The target was the hydrogenase assembly chaperone HypC/HupF from Mobiluncus.

Target sequence: MCLGVPAEIVAFDEAESGRAKVSLSGVERMISTDLLMDEDVKIGDWVLVHVGFAMSKIDAAEAATTLDQIKKLGQFESELEQFKTTSAD

Starting nanobody, numbered sequentially along the chain: QVQLVESGGGLVQAGGSLRLSCAASGSDFSKLIAGWYRQAPGKQRELVAAISPRGRTLYADSVKGRFTISRDNAKNTVYLQMNSLKPGDTAVYYCNLSSISVSDQREYWGQGTQVTVSS

Structure prediction before any mutation:
Amino acid sequence: MCLGVPAEIVAFDEAESGRAKVSLSGVERMISTDLLMDEDVKIGDWVLVHVGFAMSKIDAAEAATTLDQIKKLGQFESELEQFKTTSAD
Amino acid sequence: QVQLVESGGGLVQAGGSLRLSCAASGSDFSKLIAGWYRQAPGKQRELVAAISPRGRTLYADSVKGRFTISRDNAKNTVYLQMNSLKPGDTAVYYCNLSSISVSDQREYWGQGTQVTVSS
């Protein structure tokens, strides 16, 4: 599971549209939502995050299943570290 | 078997323009996010631009207004038009195709094409 990691939208950037704060295991990052501008993305929604941007909207059940699989494969720490270090810039 | 071939790189003077192309084979190109990344020596690879299957685009702040990403699904090709180039744009540029679904997580990378912008 190297392409995208699930994260929850917890806030939107008031100063700049197309940016949102997402959270995974208490780690928060700002990401771009520009690719999902024609989606109805809101606080509490889950997205797949790759290299500082949201790739797609996913439901909470898919997010939970995916995170559980990442943990069972022993990849969670690696994915979380990539999540911490990924930047839109 | 998916292959991505970048072309259009080279040496250009500051203020000049280049158009990068990335031709894909063996993929469902029209269903994938296409993008361009770049990496300068000693730096991390960074996103430059991406374009969704629906045509929505994303640009790094450093290239907004200068670069334009586009796609031609009939030719399985993604383009990056780079205008007003600066020496800071010097890097190897990589084409990327990525899935948009948690159930179908596929990612493909090209080999890269060098862009060098002289002052």

All structures and outcomes described here were computed rather than measured.

The first trial made the mutation V102P in the binder's CDR3. Its predicted effect on affinity was detrimental. V102 had rested against target L48, I58 and E62, whereas the variant could not be placed reliably on the target. Proline restricts the backbone and removes its amide hydrogen, which may have distorted the loop. The starting design remained the parent.

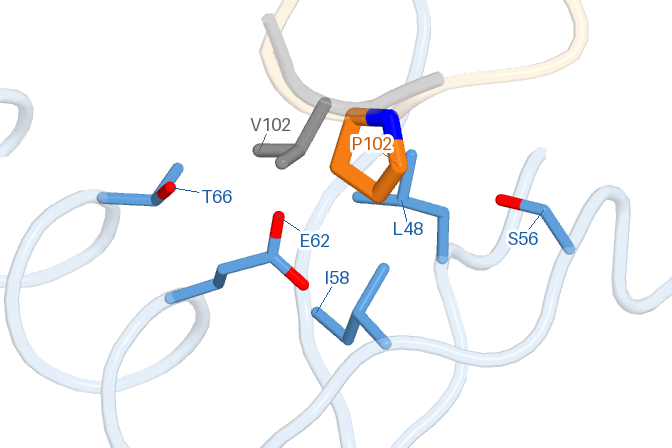
V102P laid onto the parent's pose near target L48, I58 and E62, with the old side chain in gray, the new one in orange and target residues in blue. Here and below, any dashes link polar atoms that lie close in one sampled model; some don't hold up in repeat predictions, and the text doesn't count them.

The binder was next changed by R54K/S103R, and modelled binding improved. In CDR2, R54 had formed salt bridges with target D38 and E39, and lysine kept the one to E39. In CDR3, S103 had lacked a steady partner, while the longer, positive arginine paired with target E62. This new pairing was a plausible source of the gain, although neither mutation was tested alone. The variant became the parent.

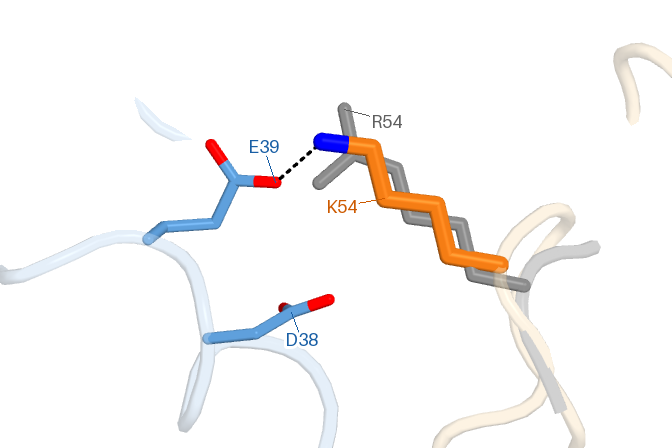
R54K beside target D38 and E39.

When R103K/R106K was assessed, the binder was predicted to perform like the parent, which was retained. K103 lost the salt bridge to target E62, and binder residue 106 only grazed target L3 as either arginine or lysine. Elsewhere, binder E107 gained a hydrogen bond to target H50. Either this compensated, or the bridge had contributed little.

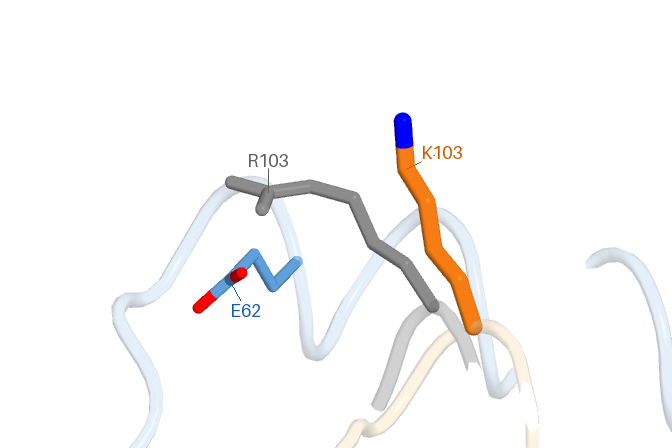
R103K beside target E62.

Computed binding strength for the Q105M variant was lower than for the parent. Q105, in CDR3, had lain against target C2 and L3 and hydrogen-bonded to the backbone of L3 and G4. Methionine preserved the packing but had no polar group to replace those bonds. Binder V102 also lost contact with target I58, and binder R103 its bridge to target E62. Hydrogen bonding from position 105 may therefore have steadied the loop.

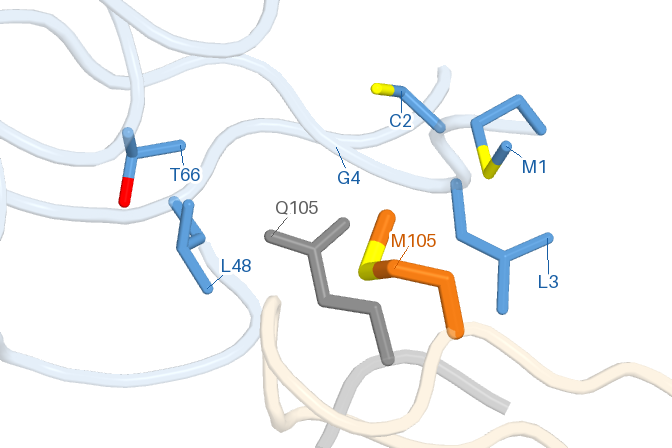
Q105M beside target C2, L3 and G4.

The expected effect of I33T/S99A on affinity was strongly detrimental. In the parent, I33 of CDR1 sat against target L35 and M55, while S99 of CDR3 only brushed target L3 and M55. The variant had no dependable bound structure. The smaller, more polar threonine probably suited this hydrophobic patch poorly, but S99A could also have contributed.

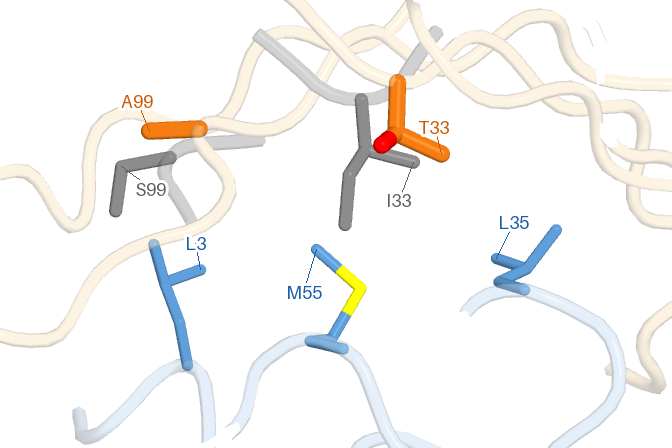
I33T/S99A near target L3, L35 and M55.

R56S/L58W altered CDR2, and predicted binding was impaired. Binder R56 had stretched along target L35, M37 and D38, and binder L58 had contacted target D34, L35 and F53. The variant's position on the target was uncertain. Serine may have been too short to cover the same surface, tryptophan too bulky for the leucine site, or both.

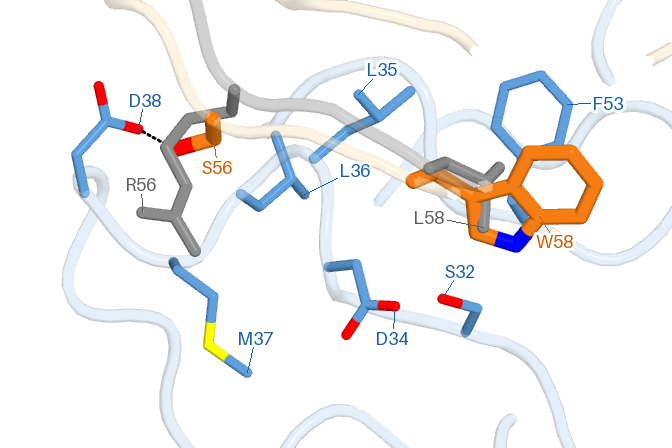
R56S/L58W near target D34, L35, M37, D38 and F53.

With I33D/S99I, the binder was predicted to fall far short of the parent, and no convincing complex emerged. Aspartate put a charge where isoleucine had met target L35 and M55, and burying a charge against nonpolar side chains is generally costly. The branched isoleucine might also have crowded binder position 99, so the two effects could not be separated.

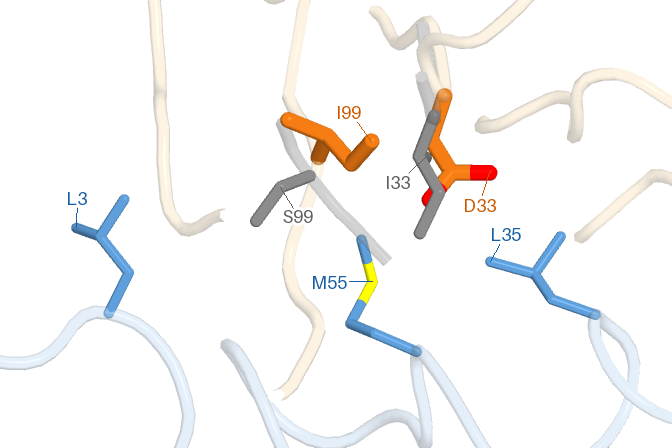
I33D/S99I near target L3, L35 and M55.

Modelled binding of the S99R variant was weaker than that of the parent. The serine had made only glancing contact with target L3 and M55, yet arginine left the binding mode unresolved. The contacts did not explain this loss. Since alanine and isoleucine had also appeared here in poorer variants, the serine may have helped to shape CDR3.

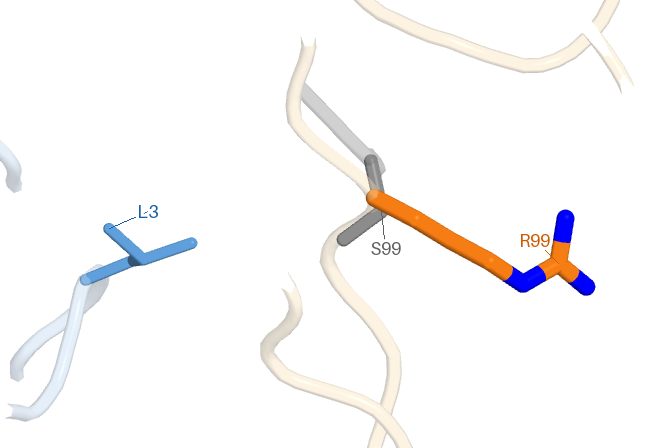
S99R beside target L3.

For T57A/Q105W, the computed effect on affinity was severely detrimental, and the complex could not be modelled with confidence. T57, in CDR2, had scarcely reached target D34 and L35. Q105 had been more closely engaged, and a large indole ring probably could not reproduce its hydrogen bonds to the backbone of target L3 and G4. That reading agreed with Q105M, without excluding a cost from T57A.

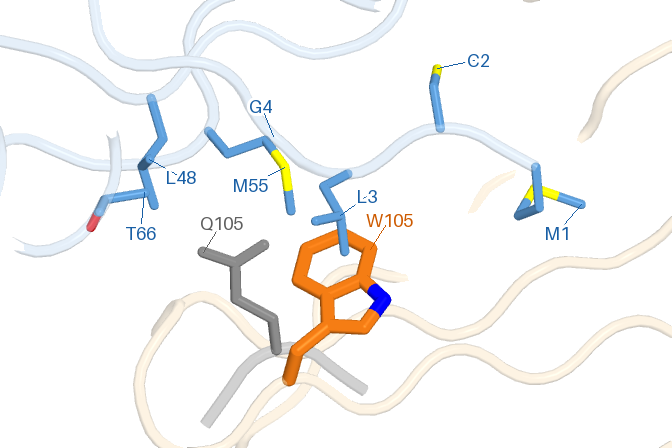
Q105W near target C2, L3 and G4.

The binder was then changed by I33T/S98A, which impaired predicted binding and left no trustworthy pose. S98, in CDR3, had been at the fringe of target L3 and M55, while I33 had packed against target L35 and M55. Every variant that replaced I33 had fared worse, suggesting a need for a hydrophobic side chain there, though each had carried a second mutation.

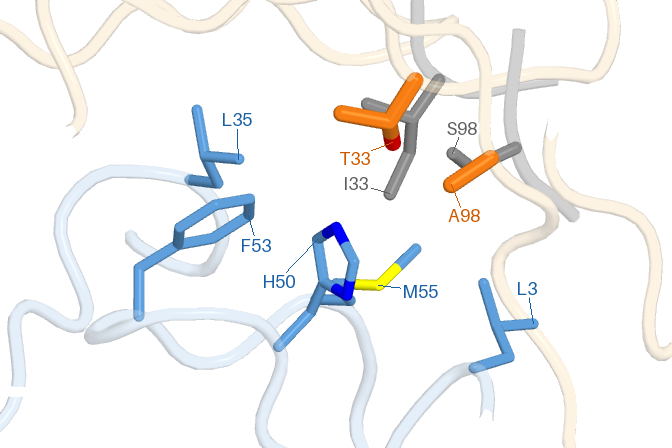
I33T/S98A near target L3, L35 and M55.

On assessment of I100W, the binder was predicted to outperform the parent by a wide margin. I100, in CDR3, had contributed a backbone hydrogen bond to target S56. Tryptophan kept that bond and also packed against target C2, L3, H50 and M55, so its broad ring apparently filled space that isoleucine had left unused.

The binder also shifted on the target. Its L47 reached target V51, its S52 met target L35, and its R103 gained a salt bridge to target D59. In exchange, binder L58 left target D34, and binder V102 left target L48 and I58. This single mutation was carried forward in the new parent.

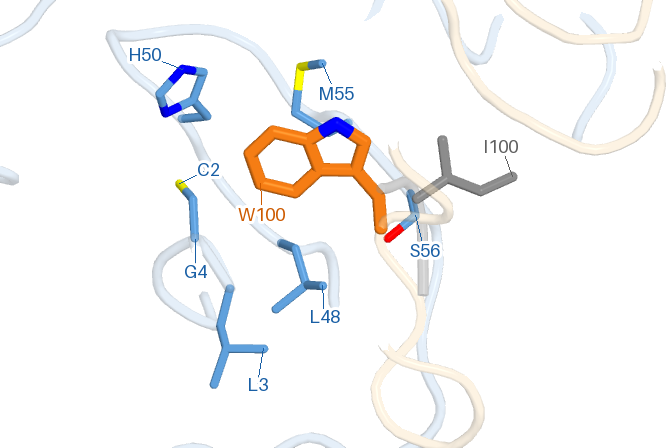
I100W among target C2, L3, H50, M55 and S56.

Binding strength for T57G/R103Y was predicted to be level with that of the parent, which stayed in place. Binder residue 57 remained peripheral, near target D34. Tyrosine gave up the salt bridges of R103 to target D59 and E62, but still lay against E62 and hydrogen-bonded to target T65. Binder V102 also reached T65, while W100 lost target L3. As with R103K, the salt bridging appeared replaceable.

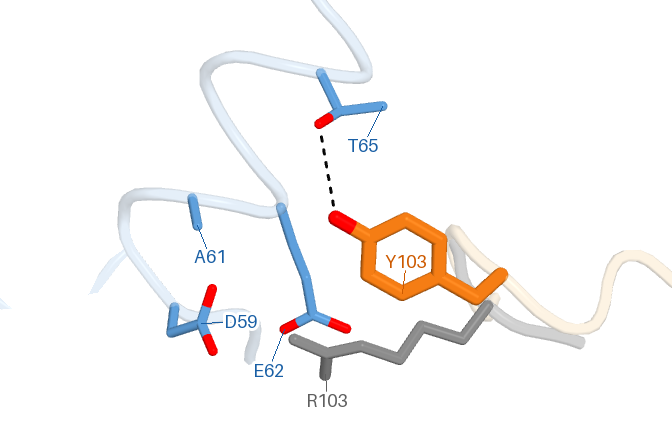
R103Y near target D59, E62 and T65.

The modelled effect of L58I/Q105R on affinity was beneficial. Binder L58 had touched target L35 and F53, and the differently branched isoleucine added D34 and M55. Q105 by then only packed against target L3, whereas arginine hydrogen-bonded to its backbone. Binder Y37, E107 and W109 all gained contact with target C2, although W100 lost target L3. A closer hydrophobic fit and the restored hydrogen bonding may both have helped, and the two mutations passed together into the parent.

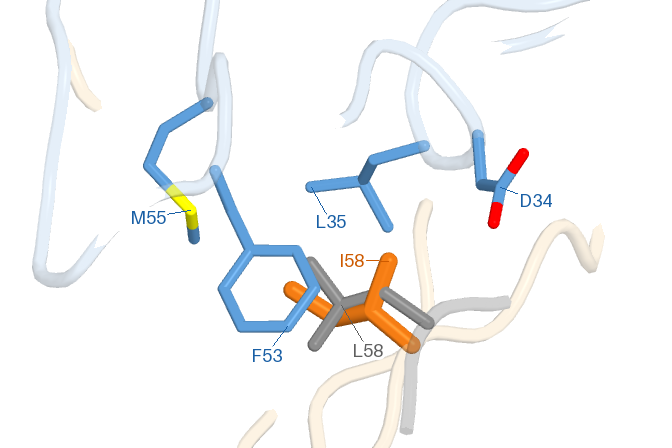
L58I beside target D34, L35, F53 and M55.

S52R/R103I was introduced next, and a large impairment of binding was predicted. S52, in CDR2, had contacted target L35. Arginine extended to target L36 and formed salt bridges with D38 and E39, but binder K54 and R56 lost their packing on D38, and binder I33 lost target L35. I103 still touched target E62 but could form no salt bridges. The new arginine seemed to displace existing contacts, although its share of the loss was unknown.

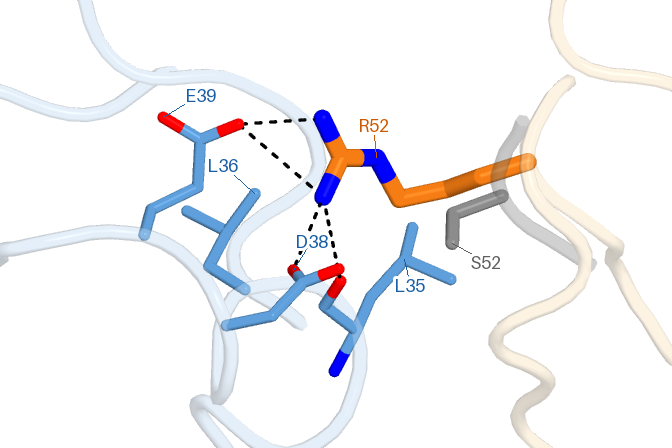
S52R near target L35, L36, D38 and E39.

Assessed with S52K/Y59F, the binder was expected to match the parent, and neither mutation was kept. K52 bridged to target D38 and E39 and hydrogen-bonded to the backbone of L35, while binder residue 59 stayed at the edge of target F53. Binder R56 gained a hydrogen bond to the backbone of target D34, but I33 lost target L35 and M55, and K54 lost target D38. A long, positive side chain at position 52 again appeared to trade old contacts for new ones.

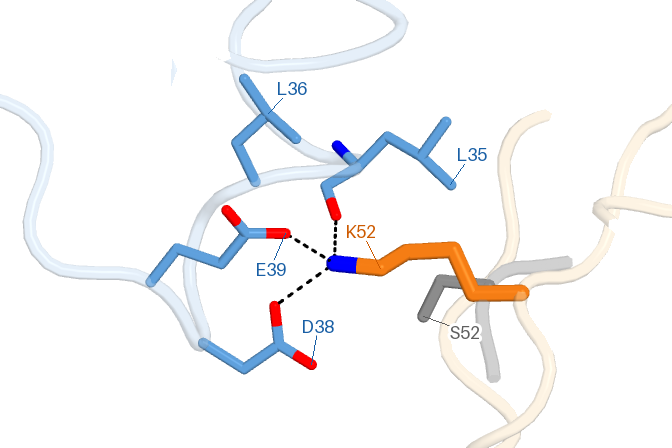
S52K near target L35, L36, D38 and E39.

Predicted binding for A50D/I58L was far weaker than for the parent, with no well-defined complex. Binder A50, in CDR2, had bordered target L35 and M55, so aspartate probably brought a charge against that hydrophobic patch. Reverting binder I58 may have sacrificed some of its packing on target D34, L35, F53 and M55. Earlier parents had accommodated leucine, however, making aspartate the likelier main cause.

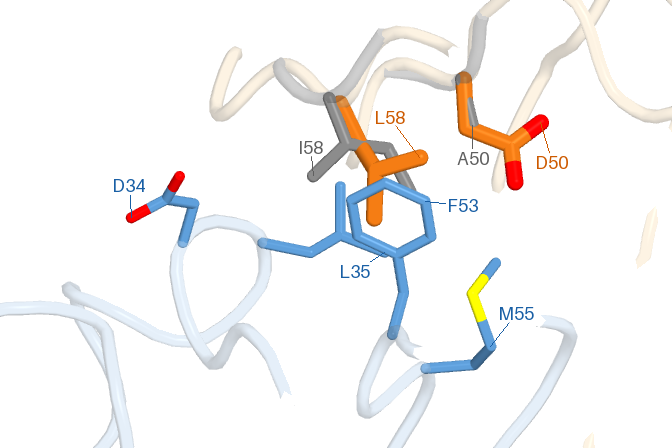
A50D/I58L laid onto the parent's pose near target D34, L35, F53 and M55.

The effect of R105L/E107G on affinity was computed to be detrimental. Leucine exchanged the hydrogen bond to the backbone of target L3 for packing on target L48. E107, also in CDR3, had lain against target M1 and C2 and hydrogen-bonded to their backbone, whereas glycine made no lasting contact. Binder Y37 and W100 lost target C2, and binder I58 lost target M55. Together, the mutations apparently loosened the hold on the target's N-terminus.

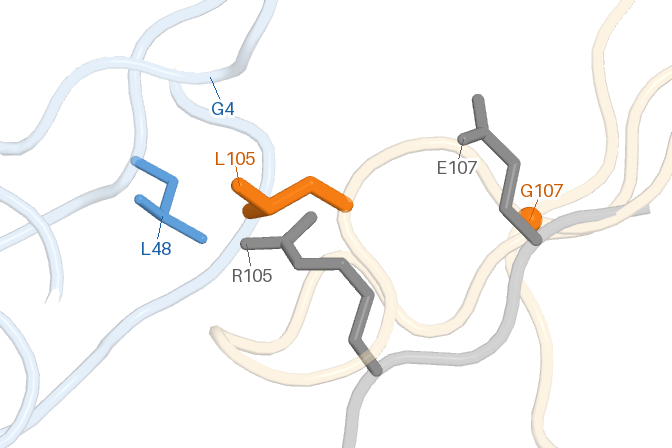
R105L/E107G near target G4 and L48, with the parent laid onto the variant's pose.

The binder was changed by T57H/W100T, and modelled binding fell sharply. Histidine, like threonine before it, hardly engaged target D34 and L35. T100 kept the backbone hydrogen bond to target S56 and touched M55 and S56, but did not reach C2 or H50. Binder Y37, L47 and S52 also lost their contacts with target C2, V51 and L35, respectively. Removal of the large ring was the more probable cause.

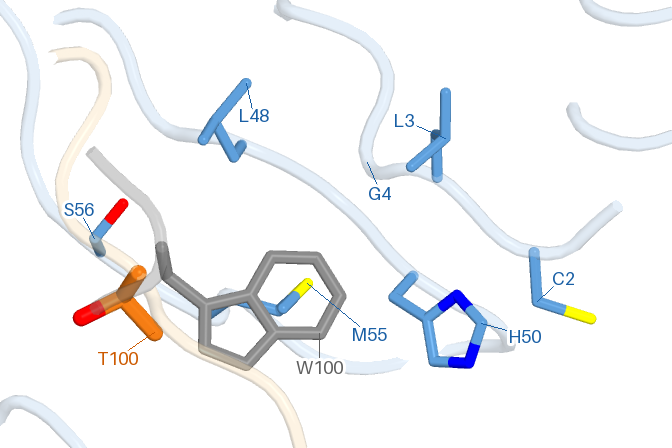
W100T among target C2, H50, M55 and S56.

When K54R/W100I was assessed, the binder was predicted to underperform the parent greatly. R54 still touched target D38 but lacked the lysine's salt bridge to E39. I100 left target C2, H50 and M55 for L36 and E39, and its backbone bonded to target K57 instead of S56. Binder R103 lost its packing on target E62, and binder E107 lost contacts with target M1 and C2. Although both mutations restored starting residues, the rearrangement fitted the view that tryptophan had anchored CDR3.

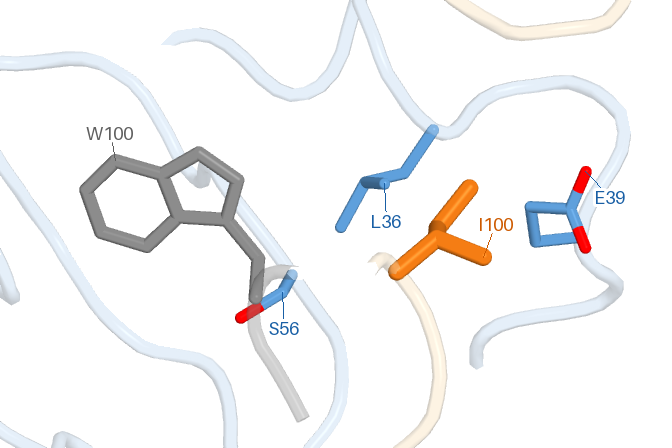
W100I near target L36, E39 and S56, with the parent laid onto the variant's pose.

The best design overall carried R54K/L58I/I100W/S103R/Q105R. Its interface was modelled with confidence, and it was predicted to bind far better than the starting nanobody.

Final sequence: QVQLVESGGGLVQAGGSLRLSCAASGSDFSKLIAGWYRQAPGKQRELVAAISPKGRTIYADSVKGRFTISRDNAKNTVYLQMNSLKPGDTAVYYCNLSSWSVRDRREYWGQGTQVTVSS

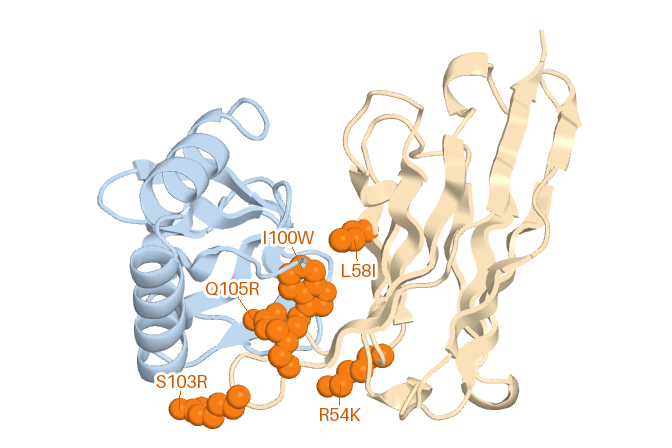
The final complex, with the target in pale blue, the binder in pale orange and the side chains that differ from the start as orange spheres.

For this target, the predictions favored above all a large aromatic side chain at binder position 100, where tryptophan covered target C2, H50 and M55 while its backbone bonded to S56. They also favored branched hydrophobic residues at binder positions 33 and 58 against target L35 and M55, with binder I58 and framework L47 meeting target F53. At the target's N-terminus, the preferred side chains could hydrogen-bond to the backbone, as binder R105 and E107 did, while framework Y37 and W109 packed on target C2.

Positive residues complemented the target's acidic patches, with binder K54 and R56 facing D38 and E39, and binder R103 facing D59 and E62. Position 103 nevertheless tolerated lysine or tyrosine, and extra salt bridges from position 52 brought no predicted gain. The predictions argued against proline at binder position 102, arginine at 99, hydrophobic replacements at 105 and smaller residues at 100. Less directly, because the evidence came from paired mutations, they also disfavored polar or acidic residues at binder positions 33 and 50, beside the hydrophobic patch formed by target L35 and M55.